# Tuning a nanobody against a Thermoplasma FeS cluster biogenesis protein

The target is an FeS cluster biogenesis domain-containing protein from Thermoplasma, and the sequence here may be just one domain of it.

Target sequence: MSSMSWIEVRVGSGNIMVDEDLVSEVRNQYIVLRTRMENGPCQDGMCQIIRQLDVSIEDQASDGMLFFGDQDIRIAMDGQTYRSINKGREIVKIRRGRSGLQVSGFTYVT

The binder is a 114-residue nanobody, which starts as: QVQLVETGGGLVQPGGSLRLSCTASGFTIKDDQVTWYRQAPGKQRELVAVINHDSSRINYTDSVRGRFTISRDNTKNMVYLQMNSLKPEDTAVYYCNVPLRGSWGQGTQVTVSS

Computed backbone of the complex, before any changes:
Amino acid sequence: MSSMSWIEVRVGSGNIMVDEDLVSEVRNQYIVLRTRMENGPCQDGMCQIIRQLDVSIEDQASDGMLFFGDQDIRIAMDGQTYRSINKGREIVKIRRGRSGLQVSGFTYVT
Amino acid sequence: QVQLVETGGGLVQPGGSLRLSCTASGFTIKDDQVTWYRQAPGKQRELVAVINHDSSRINYTDSVRGRFTISRDNTKNMVYLQMNSLKPEDTAVYYCNVPLRGSWGQGTQVTVSS
Repeated sequence: MSSMSWIEVRVGSGNIMVDEDLVSEVRNQYIVLRTRMENGPCQDGMCQIIRQLDVSIEDQASDGMLFFGDQDIRIAMDGQTYRSINKGREIVKIRRGRSGLQVSGFTYVT
Repeated sequence: QVQLVETGGGLVQPGGSLRLSCTASGFTIKDDQVTWYRQAPGKQRELVAVINHDSSRINYTDSVRGRFTISRDNTKNMVYLQMNSLKPEDTAVYYCNVPLRGSWGQGTQVTVSS
């Protein structure tokens, strides 16, 4: 069942909470965060743009990423994602979901 | 104009040492994470070392841990890579990068050959 334990990774003035159960799963790998843009609700022909957070486990991070965490939890992200988290609007949580990693705490941005 | 310039590369025998410098101009790097990468012939560019703004967090790729030391001098707007116990497999072009600025240097060649 889901863990009540979290590992806190500071990202500038913000934080990412990683489910402690993931430590063994991501050993020697990177948790990589990227921002994806998609259309949100529309009204009168005007649509909101939603920033969503994609999370993946990768053996290497892409060139030019920022790095956070330690040997147990290694996090990499692009500058756009860093700026969103660093503003501290939301607490980002990462855990194992049914079909992959799940991320929460990243919502509407226009 | 934002620029990064790497210096200190050269030809050295195995077991030798080199100190690379990354000099920033057009901005102050005191608040930025800085990363060294390298690219060997025929290979993809790879991470070497990372240093945060105040040197309190430093990470290395496994193949250089214990041999290379990343450091910074914010008063000189510089980041360094001290490379000791050099091996032929360290032969590469070395780049410094400031991710938040999208800035890369042109690189400096390091060649380790007997």

The site centers on a loop and strand running from the target's Asp63 to Gly69, with helical Tyr82 nearby. Numbering is sequential along each chain and follows no antibody scheme. Every structure here is predicted, and every verdict on binding is computed from those structures, not measured.

Each candidate adds mutations to the incumbent, the best design so far.

## Candidate 1: N59S/P99N

The binder's Asn59, in CDR2, grazes the target's Gly69, while Pro99, in CDR3, rests against the target's Gly64, Met65 and Leu66. The N59S/P99N variant is predicted to bind the target far worse.

No reliable pose emerges. Trading a rigid, nonpolar ring for a polar amide may unsettle CDR3, but the two mutations can't be separated.

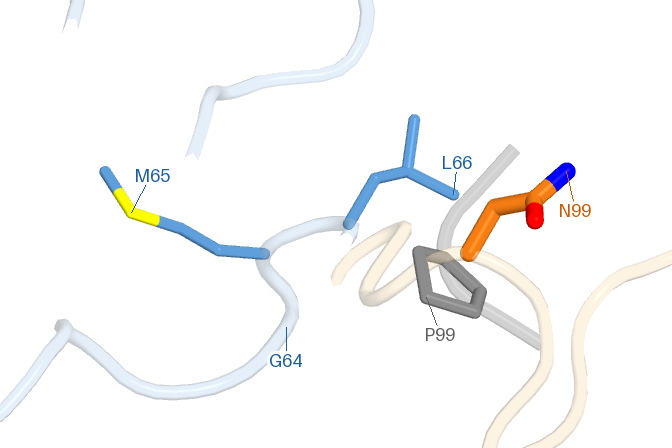
P99N overlaid on the incumbent's pose by Gly64, Met65 and Leu66, with the old side chain gray, the new one orange and target residues blue. Dashes in these pictures mark polar contacts in a single prediction; the text counts only contacts that most of the models share.

## Candidate 2: N59S/L100P

N59S returns, alongside a change to CDR3's Leu100, which packs against the target's Leu66 and Tyr82 and makes a backbone hydrogen bond to its Arg83. Put simply, N59S/L100P makes this binder stick much less tightly in the prediction.

The complex has no dependable arrangement. Proline lacks both leucine's reach and a backbone NH, and either loss could matter.

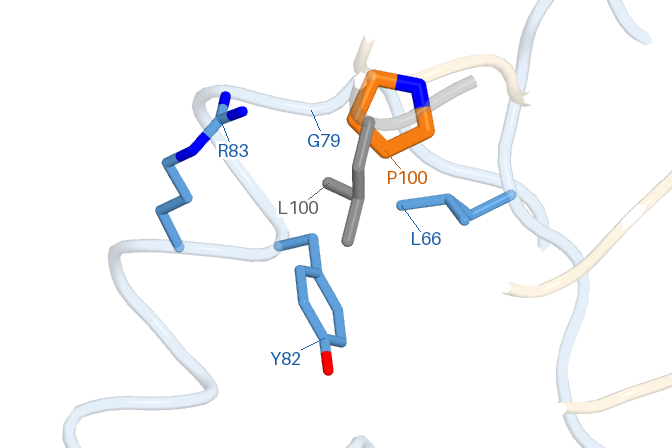
L100P overlaid on the incumbent's pose near the target's Leu66, Tyr82 and Arg83.

## Candidate 3: N97Q/P99F

In CDR3, Asn97 just brushes the target's Gly64, and Pro99 covers its Gly64 to Leu66. Think of N97Q/P99F as a large downgrade to predicted binding.

The binder can't be placed with confidence. Phenylalanine keeps position 99 nonpolar, so greasiness alone may not replace proline's shape, though Gln97 could also be responsible.

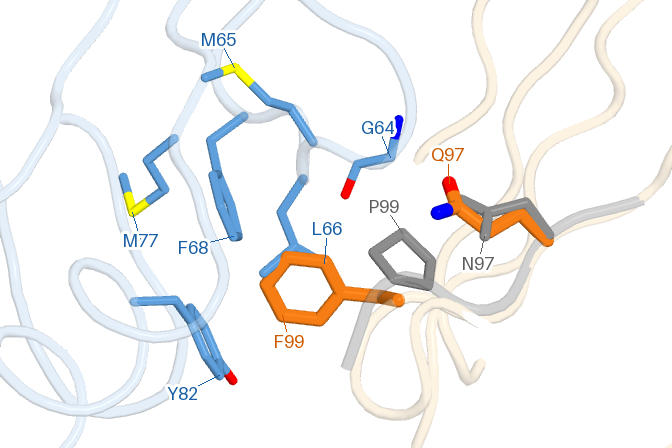
N97Q/P99F overlaid on the incumbent's pose near the target's Gly64, Met65 and Leu66.

## Candidate 4: V50A/L100Y

CDR2's Val50 leans on the target's Phe67, and Leu100 on its Leu66 and Tyr82. Consider V50A/L100Y, which is expected to worsen binding sharply.

No convincing pose forms. Shrinking one hydrophobic contact and enlarging another could spoil the fit on both sides of the target's strand.

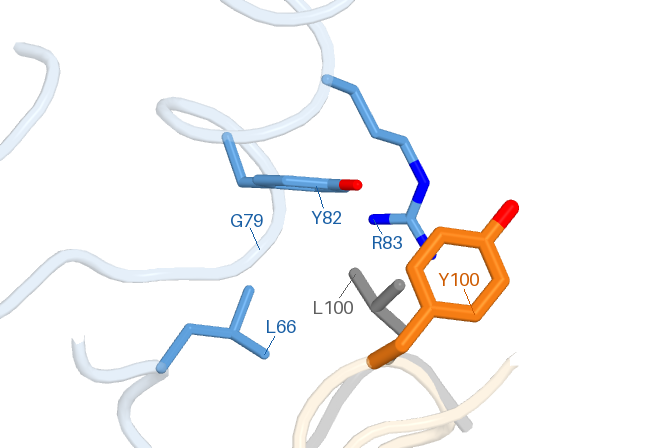
L100Y overlaid on the incumbent's pose near the target's Leu66, Tyr82 and Arg83.

## Candidate 5: R57Q/R101E

Arg57, in CDR2, hydrogen-bonds to the backbone of the target's Gly69, while CDR3's Arg101 has no lasting contact. The R57Q/R101E variant is predicted to bind the target better, and it becomes the incumbent.

Gln57 only skims the target's Arg10 and Phe68, and Glu101 stays out of contact, so contacts don't explain the gain. Shedding positive charge may suit a site bordered by the target's Arg10, Arg74 and Arg83.

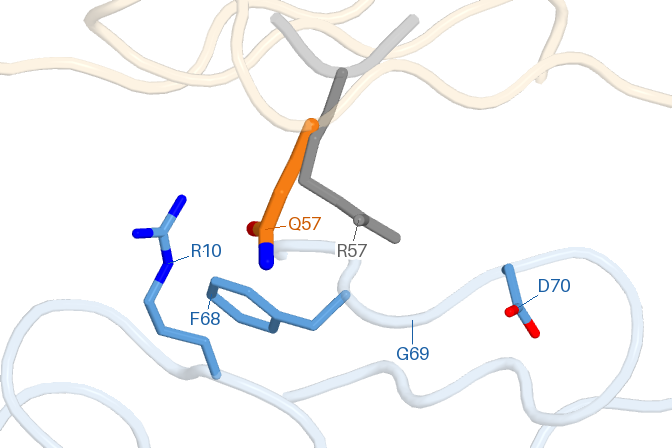
R57Q beside the target's Arg10, Phe68 and Gly69.

## Candidate 6: Q33W/N97Y

CDR1's Gln33 lies against the target's Leu66 and Phe67 and hydrogen-bonds to the latter's backbone. Asn97 grazes the target's Gly64. Put simply, Q33W/N97Y makes the modelled binder stick far less tightly.

The pose becomes uncertain. Two large rings may crowd the central strand, and tryptophan can't easily mimic glutamine's hydrogen bond.

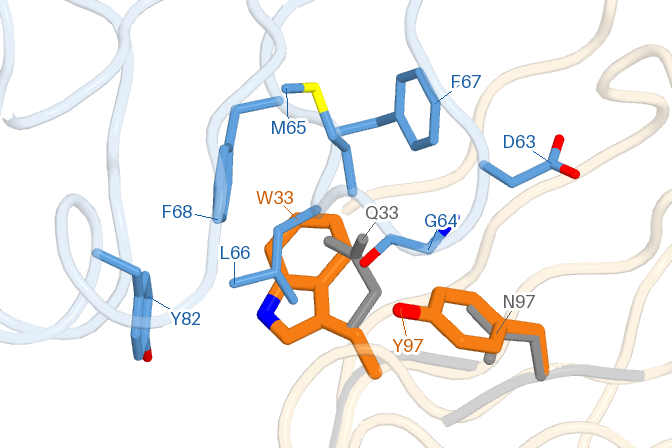
Q33W/N97Y overlaid on the incumbent's pose near the target's Gly64, Leu66 and Phe67.

## Candidate 7: V50G/P99R

Val50 meets the target's Phe67, and Pro99 its Gly64 to Leu66. Think of V50G/P99R as a major downgrade to expected binding.

No trustworthy complex results. Glycine removes a side chain from Phe67's surroundings, while arginine brings length and charge where a compact ring sat. Either could be costly.

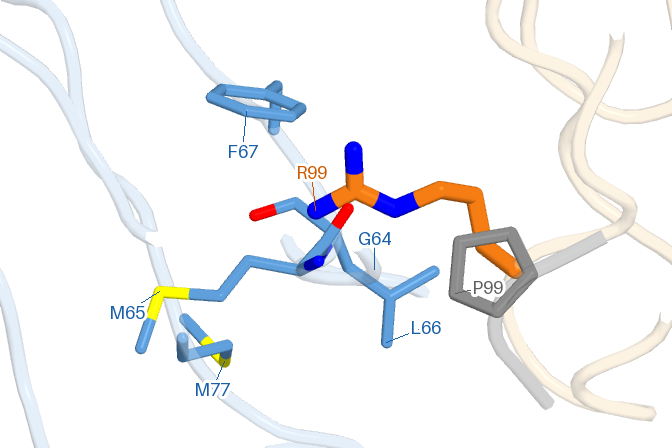
P99R overlaid on the incumbent's pose near the target's Gly64, Met65 and Leu66.

## Candidate 8: T35L/N52R

Thr35, in CDR1, lightly touches the target's Met65 and Phe67, and CDR2's Asn52 brushes its Arg10. Consider T35L/N52R, which is predicted to worsen binding greatly.

The binder finds no clear placement. Arg52 may repel the target's Arg10, or leucine may be too long for position 35.

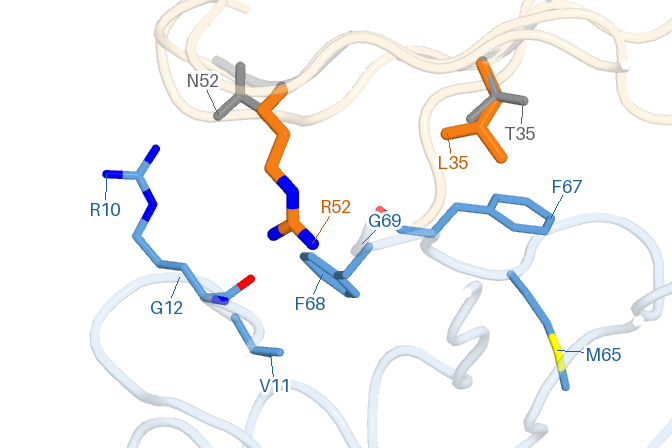
T35L/N52R overlaid on the incumbent's pose near the target's Arg10, Met65 and Phe67.

## Candidate 9: Q57L/P99A

Gln57 skims the target's Arg10 and Phe68, and Pro99 sits on its Gly64 to Leu66. The Q57L/P99A variant binds the target far worse, by prediction.

There is no reliable pose to inspect. Alanine is hardly bulky, so if position 99 is responsible, the issue is probably the missing ring.

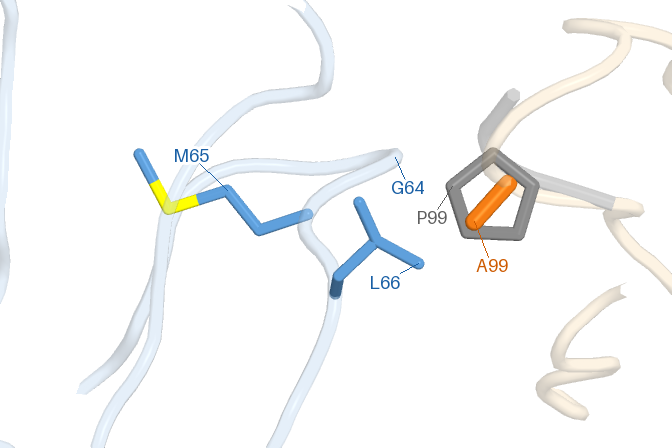
P99A beside the target's Gly64, Met65 and Leu66.

## Candidate 10: Q33F/L100A

Gln33 contacts the target's Leu66 and Phe67, including the backbone hydrogen bond, and Leu100 contacts its Leu66, Tyr82 and Arg83. Put simply, Q33F/L100A is expected to make this binder stick much less tightly.

The docking is unresolved. Phenylalanine's side chain can't make that hydrogen bond, and alanine probably falls short of the Leu66/Tyr82 patch.

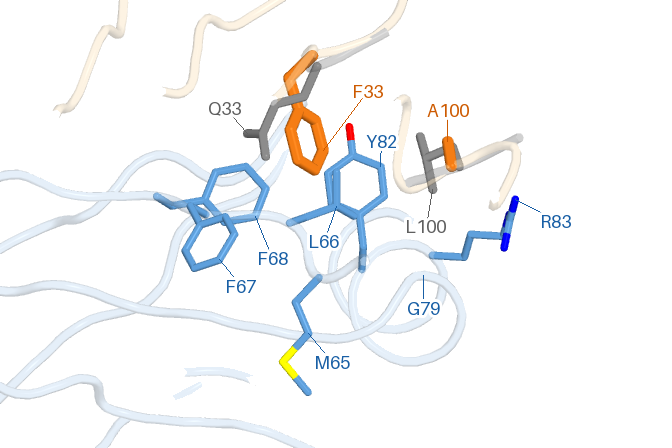
Q33F/L100A overlaid on the incumbent's pose near the target's Leu66, Phe67 and Tyr82.

## Candidate 11: P99D/L100V

Pro99 and Leu100 together span the target's Gly64 to Leu66 and reach its Tyr82 and Arg83. Think of P99D/L100V as a steep downgrade to modelled binding.

No credible pose appears. Aspartate puts charge on a largely nonpolar surface close to the target's Asp63, and valine shortens the neighboring contact, so both are suspects.

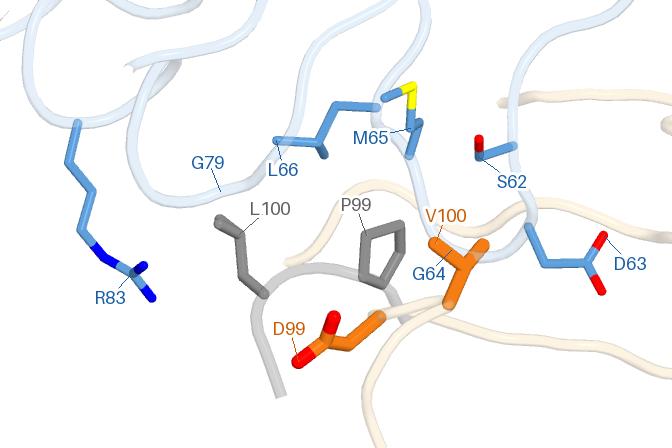
P99D/L100V overlaid on the incumbent's pose near the target's Asp63, Met65 and Leu66.

## Candidate 12: T35V/N59F

Thr35 grazes the target's Met65 and Phe67, while in this incumbent Asn59 hydrogen-bonds to the backbone of its Gly69. Consider T35V/N59F, which is predicted to improve binding and takes over as the incumbent.

Val35 now packs against the target's Phe67, and Phe59 spreads across its Phe67, Gly69, Asp70, Gln71 and Arg74. The binder's Tyr60 gains a backbone hydrogen bond to the target's Gln71, and the binder's Asp62 meets the target's Asn28. In exchange, Leu47 leaves the target's Tyr30, and Leu100 loses its bond to the target's Arg83.

Valine swaps threonine's hydroxyl for a methyl with little change in size, which plausibly suits an aromatic neighbor. Phenylalanine covers more surface than asparagine could. The credit belongs to the pair.

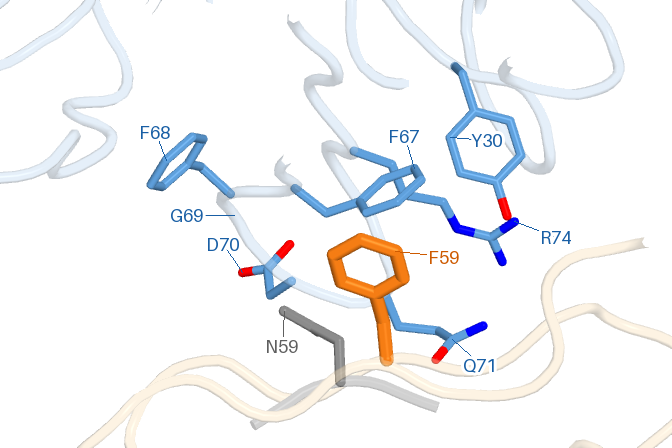
N59F beside the target's Phe67, Gly69, Asp70, Gln71 and Arg74.

## Candidate 13: Q33W/H53E

Gln33 still packs on the target's Leu66 and Phe67 and keeps its hydrogen bond, while CDR2's His53 makes no steady contact. The Q33W/H53E variant is computed to bind the target far worse.

The pose is no longer dependable. Since His53 sits off the interface, tryptophan is the likelier cause.

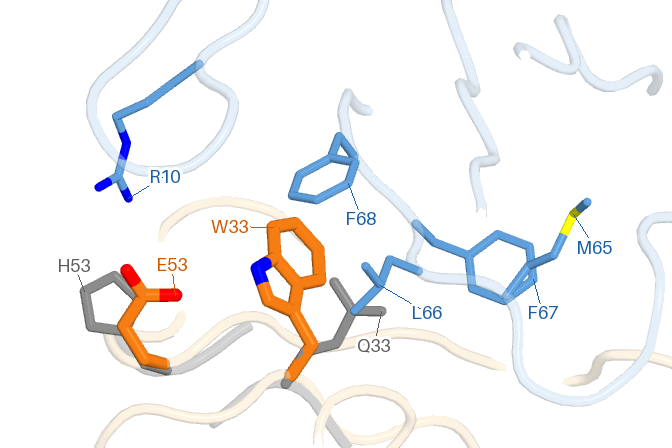
Q33W/H53E near the target's Arg10, Leu66 and Phe67.

## Candidate 14: Q33W/H53Q

The same positions change, Gln33 on the target's strand and His53 out of contact, now with a neutral residue at 53. Put simply, Q33W/H53Q makes this binder stick far less tightly in the model.

Again no firm pose emerges. Glutamate's charge therefore seems an unlikely explanation for the previous result, and suspicion stays on Trp33.

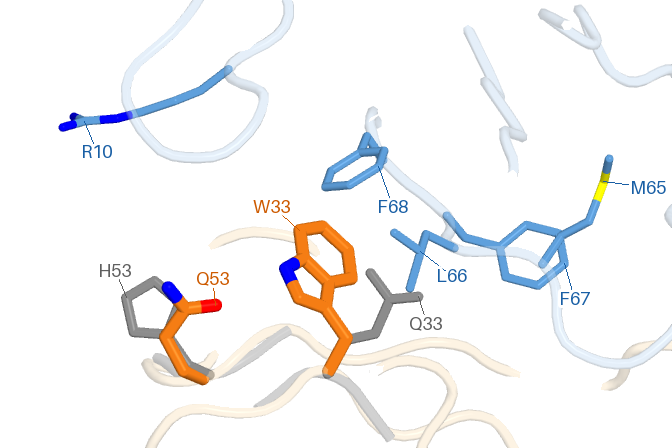
Q33W/H53Q near the target's Arg10, Leu66 and Phe67.

## Candidate 15: Q57L/P99A

This pair returns on the newer incumbent, where Gln57 hydrogen-bonds to the backbone of the target's Arg10 and Pro99 covers its Gly64 to Leu66. Think of Q57L/P99A as a large downgrade to predicted binding here too.

This time there is a pose. Leu57 gives up the hydrogen bond and packs on the target's Phe68 and Gly69, Ala99 keeps only its Leu66, and Phe59 slips off its Arg74. The new packing apparently can't repay those losses.

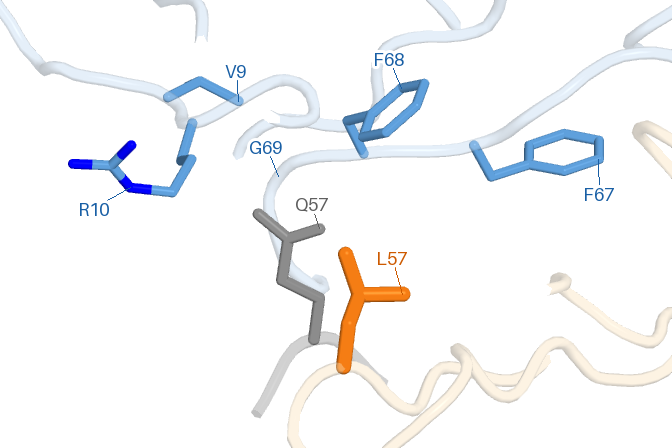
Q57L beside the target's Arg10, Phe68 and Gly69.

## Candidate 16: D54Y/P99V

CDR2's Asp54 has no lasting contact, while Pro99 lies along the target's Gly64 to Leu66. Consider D54Y/P99V, which is expected to worsen binding substantially.

Tyr54 merely grazes the target's Arg10. Gln57 gains the target's Phe68, but Phe59 loses its Gly69. Val99, like alanine, touches only the target's Leu66, suggesting that proline's ring is what fits against Gly64 and Met65.

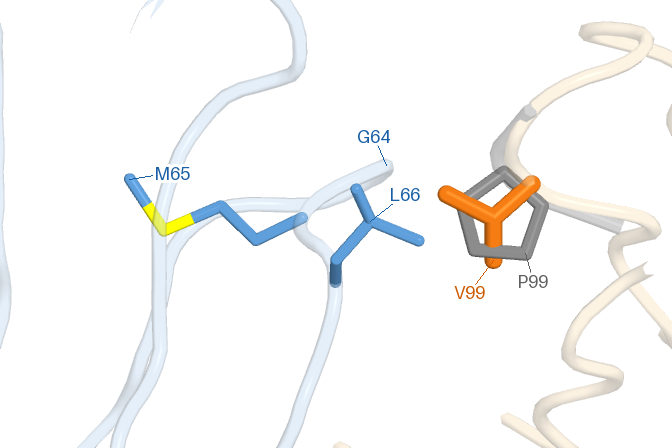
P99V beside the target's Gly64, Met65 and Leu66.

## Candidate 17: D54F/S56P

Neither Asp54 nor Ser56, both in CDR2, touches the target steadily. The D54F/S56P variant is predicted to bind the target about equally, so the incumbent stays.

Phe54 packs against the target's Arg10, Gly12 and Phe68, while Pro56 remains out of contact. The binder's Asn52 and Gln57 also meet the target's Phe68, and Asn52 hydrogen-bonds to the backbone of its Phe67. But Phe59 loses the target's Gln71 and Arg74, and Asp62 loses its Asn28. Gains on one edge seem to cancel losses on the other.

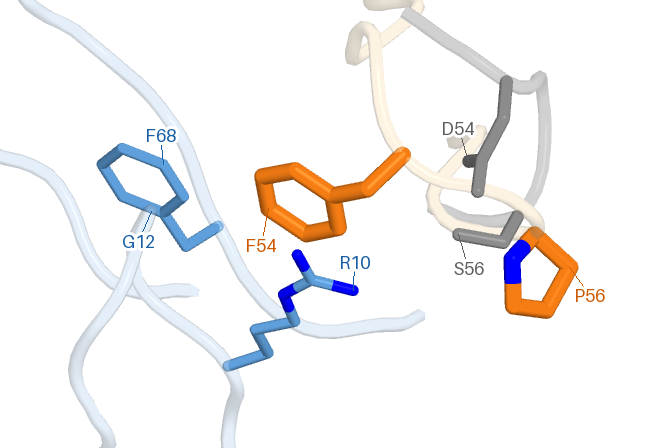
D54F/S56P near the target's Arg10, Gly12 and Phe68.

## Candidate 18: Q33W/L100Y

Gln33 holds the target's Leu66 and Phe67 with packing and its hydrogen bond, and Leu100 rests on the target's Leu66 and Tyr82. Put simply, Q33W/L100Y is predicted to make this binder stick much less tightly.

No reliable pose forms. Both mutations have appeared in earlier losing pairs, and two bulky rings may overcrowd the target's Leu66.

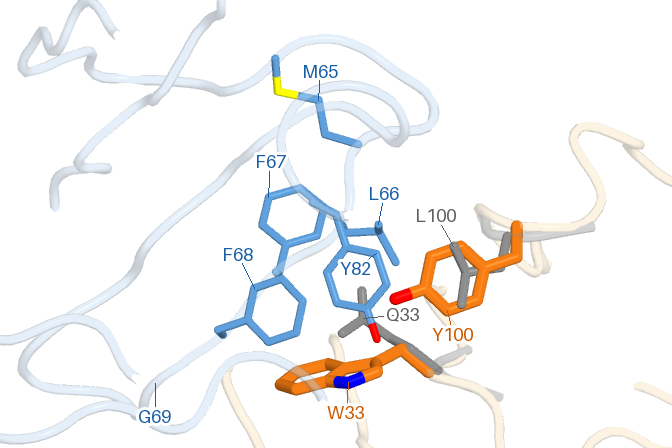
Q33W/L100Y overlaid on the incumbent's pose near the target's Leu66, Phe67 and Tyr82.

## What this target wants

The best design is candidate 12, carrying T35V/R57Q/N59F/R101E. Its predicted binding is far better than the starting design's, though the modelled interface is only moderately confident.

Final sequence: QVQLVETGGGLVQPGGSLRLSCTASGFTIKDDQVVWYRQAPGKQRELVAVINHDSSQIFYTDSVRGRFTISRDNTKNMVYLQMNSLKPEDTAVYYCNVPLEGSWGQGTQVTVSS

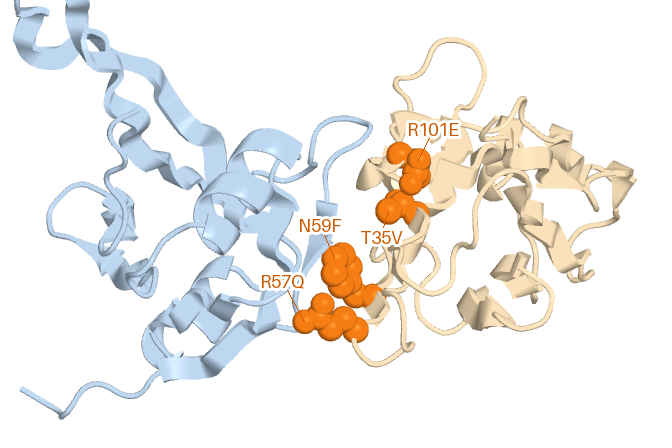
The final complex, with the target pale blue, the binder pale orange and side chains that differ from the start as orange spheres.

The predictions favor a close fit along the target's Gly64 to Phe67. On the binder, that means glutamine at 33 for the hydrogen bond to the target's backbone, proline at 99 and leucine at 100. Every candidate that changed one of these fared far worse, although each also carried a second mutation.

Around the target's Phe67, they favor nonpolar side chains: the binder's Val35, Leu47 and Val50, plus an aromatic Phe59 reaching toward the target's Gln71 and Arg74. At the rim, they favor a neutral, polar Gln57 and, more tentatively, Glu101 in place of arginines.

The framework contributes too, though it was never varied. The binder's Tyr37, Arg45 and Trp104 surround the target's Asp63, with Arg45 forming a salt bridge, and the binder's Asp62 pairs with the target's Arg74.

The predictions argue against aromatics at 33, any of the replacements tried at 99 or 100, and shrinking Val50. They also suggest that extra packing near the target's Phe68 brings little if it costs the contacts around Phe59.